# A minibinder against a Sce7726 family protein

The starting design is a 67-residue minibinder that lays its first two helices against a Sce7726 family protein from Gammaproteobacteria.

Target sequence: MTLNDPEIRIALKEYLLRLPTKPQVILEELHVHKGNAIADLVAVYKEPHCYEIKGDNDNITRIEKQGFFYNLVFNKITLVTTQKHLNNALSKAPAHWGIIVVSHDDCKFKIKHHRKASNNPFFNKEKAIQTLWRQEMISIIQEQKLDISLKLNKTDLASNLASLLNKGTIHTNVAKMLTARSFAKAQSH

Starting design: RLEEVVEEAEEVVERYENGEGGDRPAAVREFVRMARNAVAGSDDPNVSDEEREAMLRRLDRLLERVQ

This is the structural model for those sequences.
């Protein structure tokens, strides 16, 4: 059976929701880095975890461009692909990326971890904050009681937040805002 | 855009040269090499072979600036 994004995406979501530690929400098609990359699936735990999907018919050679921007934005990144692409995934994906292979056998999806994601050494606090909407940044400033002017543009808000908050606080607040965004979207049809 | 890949790499090297983020030249070099791989492996139809080569030369010059 040929496995493409739609089949892999369904299998991945079902798998993540069955694990003992579940994401708070799952977001799809999240724009990052001013739209230079679109994350296929983001599972939000205490921090966001980006899942990039490459099916049998996908061009794996483009992973390096999108991966560059993911490496600025996400602390945890996992490539989800198929047996066809495993060797290329192992050679092209950064060492800190997780790798999952999805297969289909006897009418069932099977998920195999080839390696777990580790902390991203290139994670950029400011670029991660820039994933948020301006109003979400303002919410963080107010909740954290930070001395940052609310009149600043989005770029300067992100820069000031990055200078005042450590990585752990940024992970938690980005996760909180993305989770709230998902609930607001669910209330609208 | 590939140009933004190069610009991000230039920003990282500039911050390193200004003493920001500690003295970690190996990490900075690895970041620039990742940018180089992204440019070299791109099939972006809006970027000519000549433009790609110019971007690669910019990235190679960045690598030379980082010990």
């Amino acid at each position: 059976m040929t496995l493409n994004d739609p089949e892999i995406r369904i299998a991945l979501k079902e798998y993540l929701l069955r694990l003992p530690t579940k994401p708070q929400v799952i977001l799809e098609e999240l724009h990052v880095h001013k739209g230079n990359a679109i994350a296929d699936l983001v599972a939000v735990y205490k921090e966001p975890h980006c899942y990039e999907i490459k099916g049998d018919n996908d061009n794996i050679t483009r992973i390096e461009k999108q991966g560059f921007f993911y490496n600025l934005v996400f602390n945890k990144i996992t490539l989800v692909t198929t047996q066809k692409h495993l060797n290329n995934a192992l050679s092209k994906a950064p060492a800190h990326w997780g790798i999952i292979v999805v297969s289909h056998d006897d009418c069932k999806f099977k998920i195999k971890h080839h390696r777990k994601a580790s902390n991203n050494p290139f994670f950029n606090k400011e670029k991660a904050i820039q994933t948020l909407w301006r109003q979400e940044m303002i919410s963080i400033i107010q909740e954290q009681k930070l001395d940052i002017s609310l009149k600043l543009n989005k770029t300067d808000l992100a820069s000031n937040l990055a200078s005042l908050l450590n990585k752990g606080t940024i992970h938690t607040n980005v996760a909180k805002m993305l989770t709230a965004r998902s609930f607001a979207k669910a209330q609208s049809h | 855009r590939l140009e933004e890949v190069v610009e991000e790499a230039e920003e990282v090297v500039e911050r390193y040269e200004n003493g920001e983020g500690g003295d970690r030249p190996a990490a900075v070099r690895e970041f620039v090499r990742m940018a180089r791989n992204a440019v070299a492996g791109s099939d972006d139809p809006n970027v000519s072979d000549e433009e790609r080569e110019a971007m690669l030369r910019r990235l190679d010059r960045l690598l030379e600036r980082v010990q």

From helix 1, binder V5 and E8 cover a hydrophobic patch formed by target F68, F69 and L72. Binder E4 and E8 hydrogen-bond to target N36 and H33, respectively, and binder E8 and E11 form salt bridges with target K127. From helix 2, binder F31 and A35 meet the same patch, while M34, N37 and A38 rest on the target's P94, E64 and K65.

All structures and binding effects described here are computed, not measured. Each design makes one or two swaps in the parent, the best binder so far.

## Helix 1 and the face of helix 2

Problem: What does R15Y, in helix 1, do to the starting design?

Solution: It gives a poorer predicted binder. R15 only grazes target N124, yet with tyrosine the model cannot place the binder reliably. So faint a contact does not explain the loss.

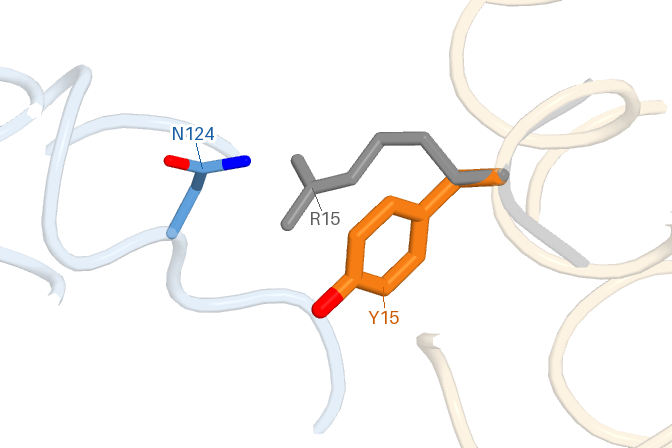
R15Y is overlaid on the parent's pose near target N124, with the old side chain gray, the new one orange and the target blue. Each close-up shows one of several predicted models, with close polar atoms joined by dashes; the text goes by what most predictions agree on, which may be fewer bonds.

Problem: How does E4T/F31N, with a swap in each of the two helices, compare?

Solution: It is about as likely to bind, by the model, and the parent stays. Binder position 4 trades its hydrogen bond to target N36 for packing against target F69. N31 retains target F68 and F122 but loses L72. New contacts from binder M34 and A38 may offset the missing ring.

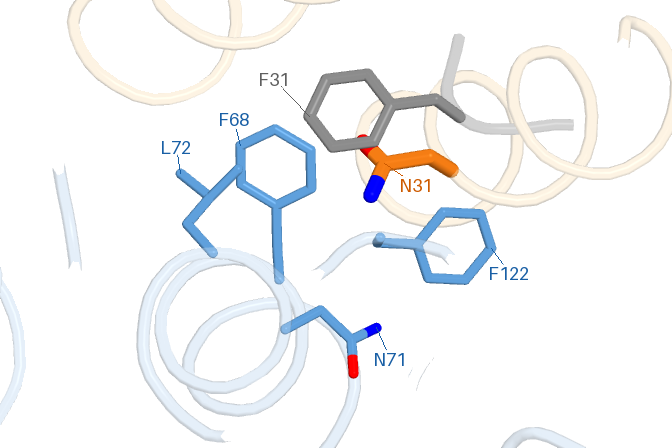
F31N is shown with target F68, N71, L72 and F122.

Problem: What follows from E8L, in helix 1?

Solution: The design is less likely to bind, by the model. Leucine cannot reproduce the glutamate's hydrogen bond to target H33 or its salt bridge to target K127, and no dependable pose emerges. Those links may help hold this particular arrangement.

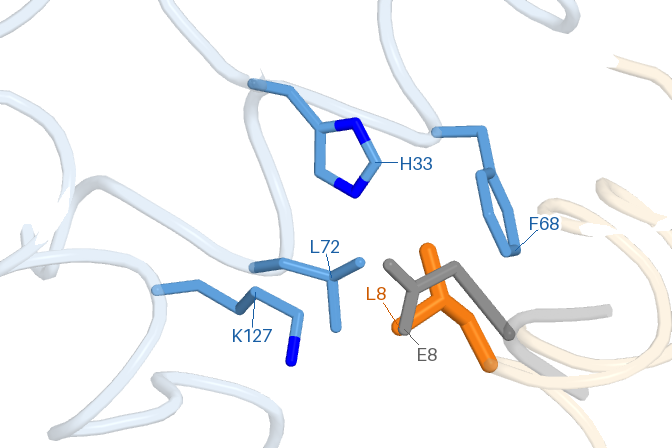
E8L is shown with target H33, F68, L72 and K127.

Problem: Does E30L/N37E, in helix 2, change the prediction?

Solution: It is about as good a predicted binder as the parent, which is retained. Neither side chain at binder position 30 touches the target steadily. Position 37 leaves target E64, perhaps through charge repulsion, and just brushes target R62 and I63. A new backbone hydrogen bond from binder G41 to target R62 may compensate.

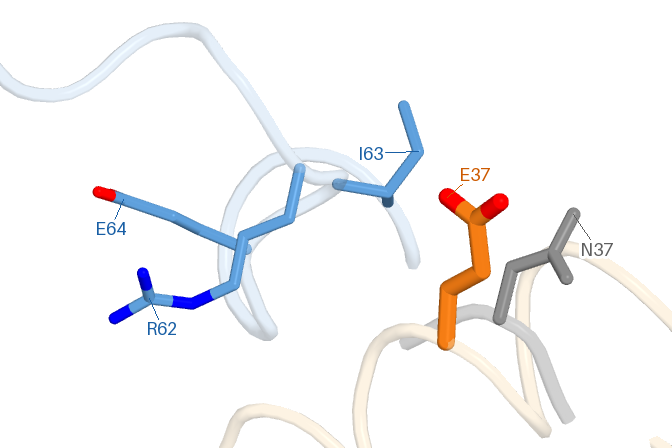
N37E appears beside target R62, I63 and E64.

Problem: What about M34I/N37K, on the same helix?

Solution: By the model, binding is about equally likely, so neither swap is kept. Binder position 34 moves from target P94 to F122, exchanging one hydrophobic partner for another. K37 hardly reaches target E64 despite their opposite charges, although binder D43 gains a salt bridge with target R62.

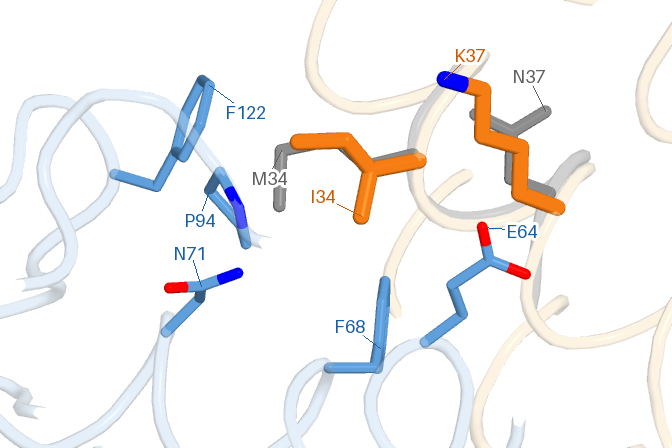
M34I/N37K is shown with target E64, F68, N71, P94 and F122.

## The binder's loop and its flanking helices

Problem: How does D23L, in the loop between helices 1 and 2, fare?

Solution: This is a better predicted binder and becomes the parent. The aspartate has no stable partner, whereas leucine settles against target P121 and F122. Covering these nonpolar rings plausibly extends the hydrophobic interface. Binder V5 and M34 also pick up target K65 and I63, respectively.

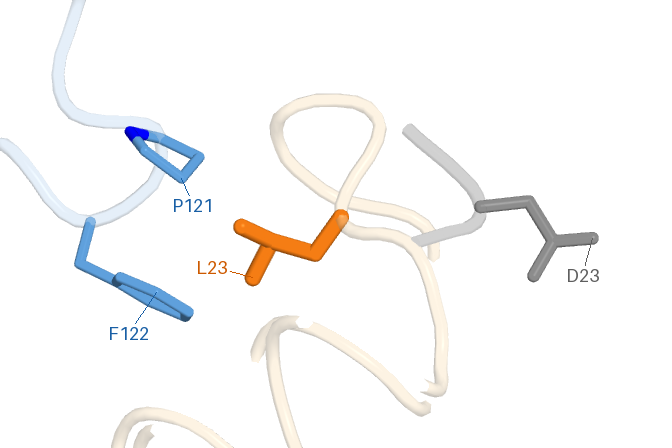
D23L is shown near target P121 and F122, with the old binder overlaid on the new pose.

Problem: What happens with R15I/E30L, on either side of that loop?

Solution: The model finds it less likely to bind. I15 loses the arginine's light touch on target residues P121 to N124. In this parent, binder E30 rests on target P94 and hydrogen-bonds to the backbone of target A95, and leucine preserves only the packing. The lost bond may matter, but either swap could be responsible.

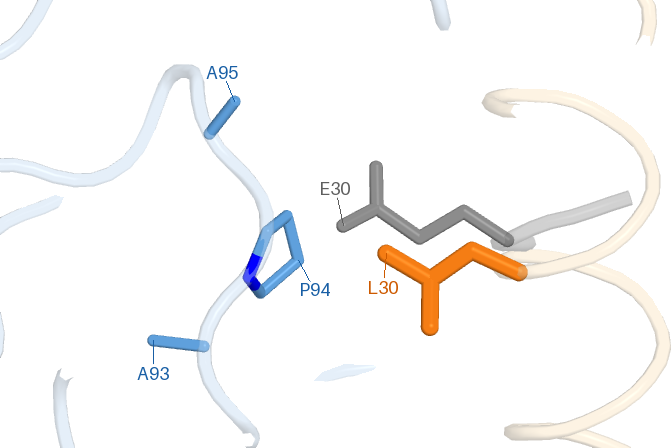
E30L appears with target A93, P94 and A95.

Problem: What is the effect of A27L/F31G, a turn apart in helix 2?

Solution: A poorer predicted binder results. F31 contacts target F68, N71, L72 and F122, while glycine merely skims the two phenylalanines. Binder position 27 shifts from target F122 to P121. Glycine probably leaves a cavity and may loosen the helix, though its effect is not isolated.

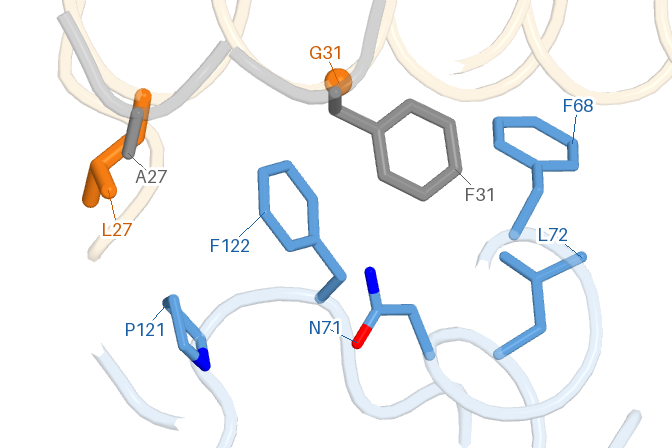
A27L/F31G is shown with target F68, N71, L72, P121 and F122.

Problem: How does the loop swap L23F compare?

Solution: It is less likely to bind, by the model. Phenylalanine keeps the contact with target F122 but loses target P121. Leucine's shape seems to matter beyond simply being hydrophobic.

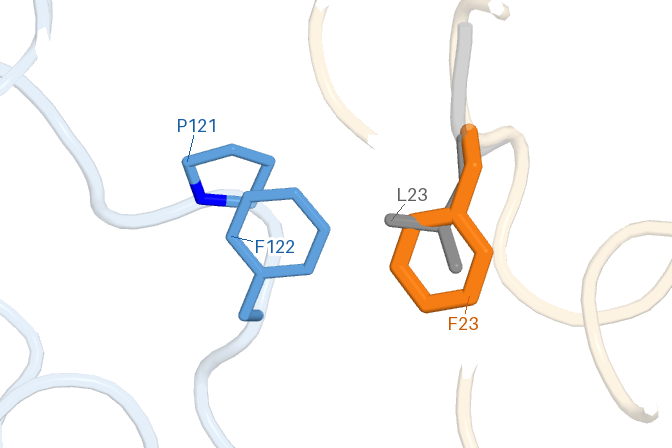
L23F appears beside target P121 and F122.

## Around the target's hydrophobic patch

Problem: What does R15Q/A38I, in helices 1 and 2, do?

Solution: It yields a comparable predicted binder, and the parent stands. Q15 remains marginal, brushing only target N124. I38 adds target F68 to the alanine's contact with target K65, but binder V5 and M34 lose target K65 and I63. These changes may cancel.

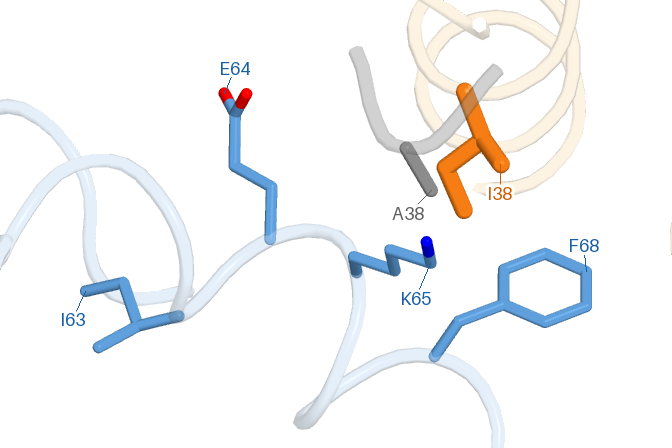
A38I is shown with target I63, E64, K65 and F68.

Problem: How does F31V, in helix 2, turn out?

Solution: The model rates it about as likely to bind, so F31 stays. Valine holds target F68 and F122 while giving up N71 and L72. Binder A9 and V28 now reach target F68 and F122, respectively, suggesting that neighbors can make up for a smaller side chain.

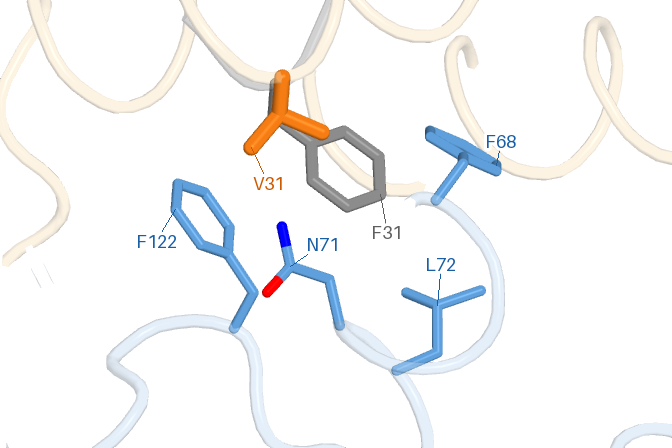
F31V appears with target F68, N71, L72 and F122.

Problem: What comes of E8T/L23R, in helix 1 and the loop?

Solution: It is a far poorer predicted binder, with no reliable pose. Threonine cannot form the salt bridge to target K127, and arginine puts a charge where leucine covers target P121 and F122. Disturbing both areas at once may explain the large drop.

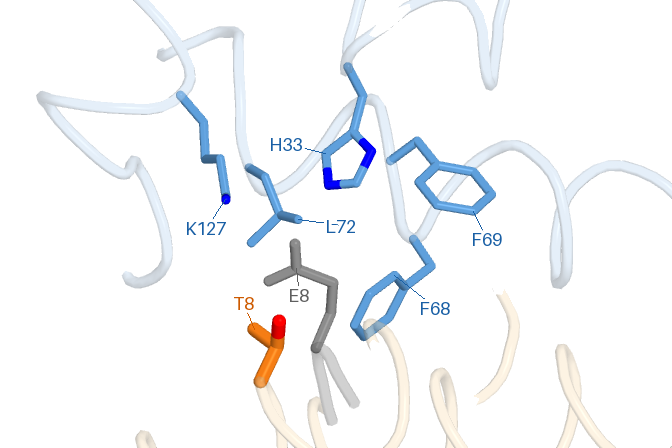
E8T is shown with target H33, F68, F69, L72 and K127.

Problem: What comes of E8I/N37L, in helices 1 and 2?

Solution: The design is more likely to bind, by the model, and both swaps carry forward. Of the glutamate's partners, I8 keeps only target L72. L37 lies against target E64, whereas the asparagine only grazes target I63.

The pose also shifts. Binder E4 leaves target N36 and takes over from binder E8 and E11 in pairing with target K127, while binder R15 hydrogen-bonds to the backbone of target P121. This rearrangement may explain why losing E8 is tolerated here, unlike in E8L, but neither swap can be credited alone.

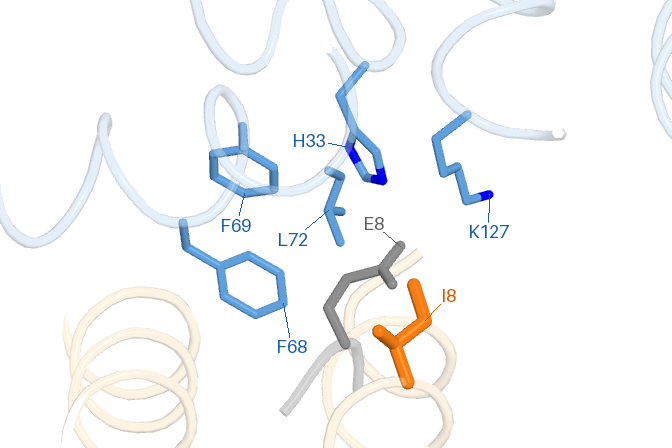
E8I is shown with target H33, F68, F69, L72 and K127.

Problem: How does R1G/F31Y, at the N-terminus and in helix 2, fare?

Solution: By the model, it is far less likely to bind. Binder position 1 has no steady contact before or after. Y31 keeps target F68 and F122 but exchanges L72 for N71, and binder R15 loses its bond to target P121. The added hydroxyl may fit this nonpolar site badly, although R1G could contribute.

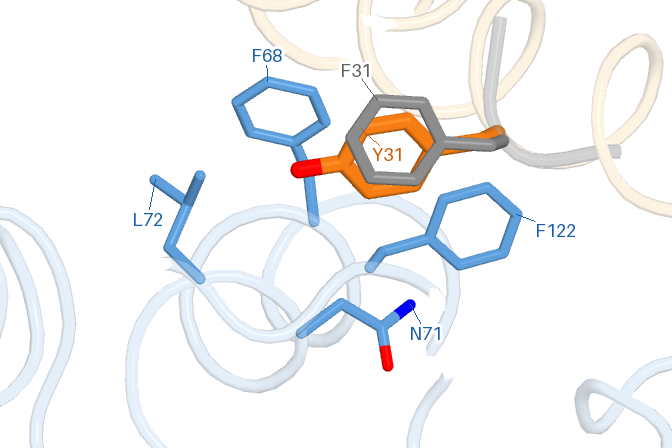
F31Y appears with target F68, N71, L72 and F122.

## Along helix 2

Problem: What does M34D do in the middle of this helix?

Solution: It makes a much poorer predicted binder. Methionine spans target E64, G67, F68 and P94, while aspartate scarcely touches target I63 and P94. A short, charged group probably underfills this space and is costly to bury near target E64.

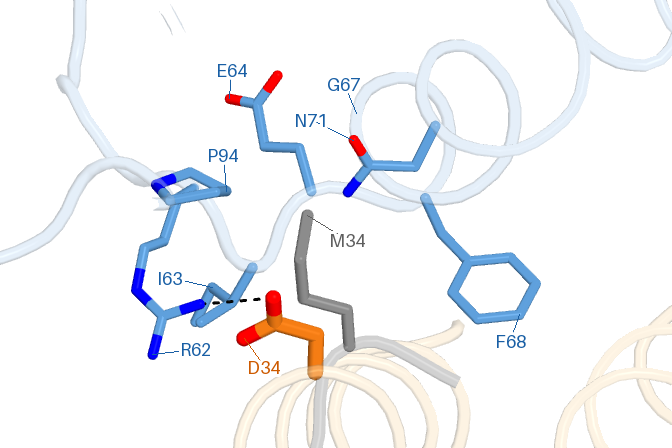
M34D is shown with target R62, I63, E64, G67, F68, N71 and P94.

Problem: Farther along, what is the effect of A38V/G41T?

Solution: The result is a far better predicted binder and the new parent. V38 keeps the alanine's contacts with target F68 and F69 and adds K65. T41 preserves the backbone hydrogen bond to that lysine and adds one through its side chain. Binder L23 also regains target P121 and F122, and binder F31 reaches target N71. The pair seems to seat the binder more snugly, though each swap's share is unknown.

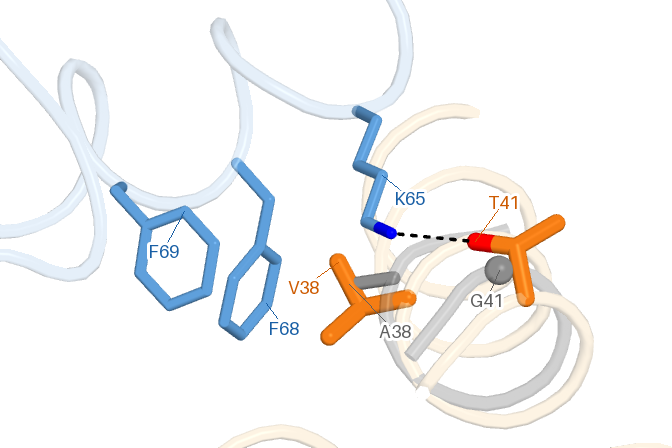
A38V/G41T appears with target K65, F68 and F69.

Problem: Does L37E alter the prediction?

Solution: The design is about as likely to bind, by the model, and L37 is retained. Leucine touches target E64 and K65. Glutamate keeps only the E64 contact and brings like charges close, which this position apparently tolerates.

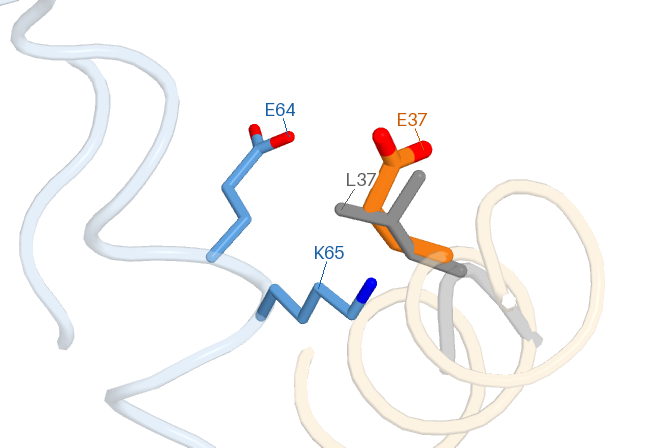
L37E is shown beside target E64 and K65.

Problem: What happens with E30Q, nearer the loop?

Solution: It is more likely to bind, by the model, and is kept. Glutamine still rests on target P94 and adds a hydrogen bond to the backbone of target K92. Unlike a carboxylate, its amide can donate to a backbone carbonyl, a likely reason for the gain.

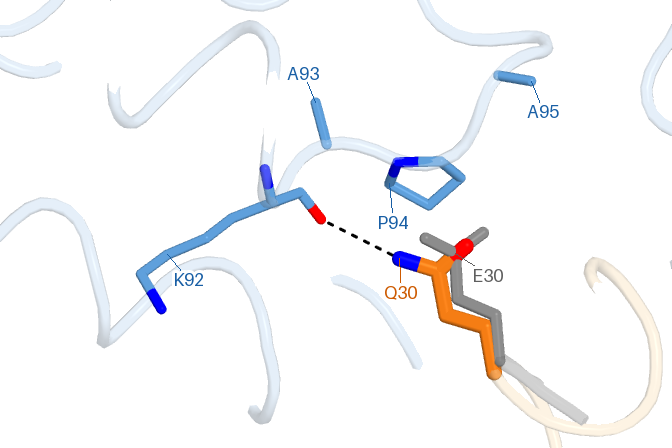
E30Q appears with target K92, A93, P94 and A95.

## What the target wants from a binder

The best design overall carries E8I/D23L/E30Q/N37L/A38V/G41T. It is a far better predicted binder than the start, with a confidently modelled interface.

Final design: RLEEVVEIAEEVVERYENGEGGLRPAAVRQFVRMARLVVATSDDPNVSDEEREAMLRRLDRLLERVQ

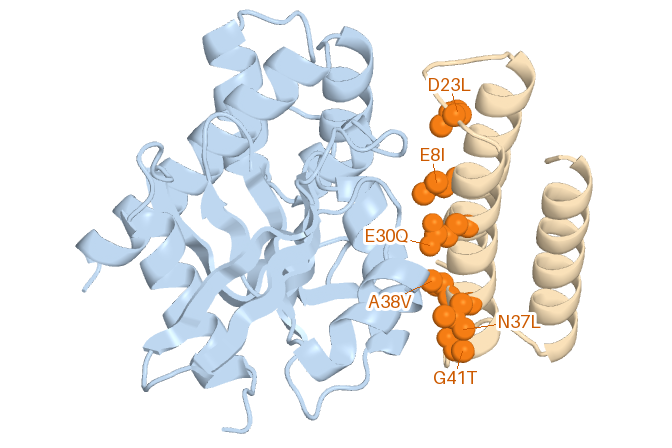
The final complex has the target in pale blue, the binder in pale orange and the side chains that differ from the start as orange spheres.

The predictions favor a hydrophobic binder face, formed by V5, I8, F31, M34, A35 and V38, over target F68, F69 and L72, with leucine at binder position 23 extending it to target P121 and F122. Binder position 34 suits a sizable nonpolar side chain. Position 31 tolerates valine or asparagine, and position 37 accepts varied chemistry.

Around this face they favor well-placed polar groups: binder Q30 and R15 bonding to the target backbone, T41 alongside V38 at target K65, and an acidic partner for target K127.

They disfavor aspartate at binder position 34, phenylalanine at 23, tyrosine at 15 and leucine alone at 8. Glycine or tyrosine at 31, threonine at 8 and arginine at 23 also look best avoided, though that evidence comes only from paired swaps.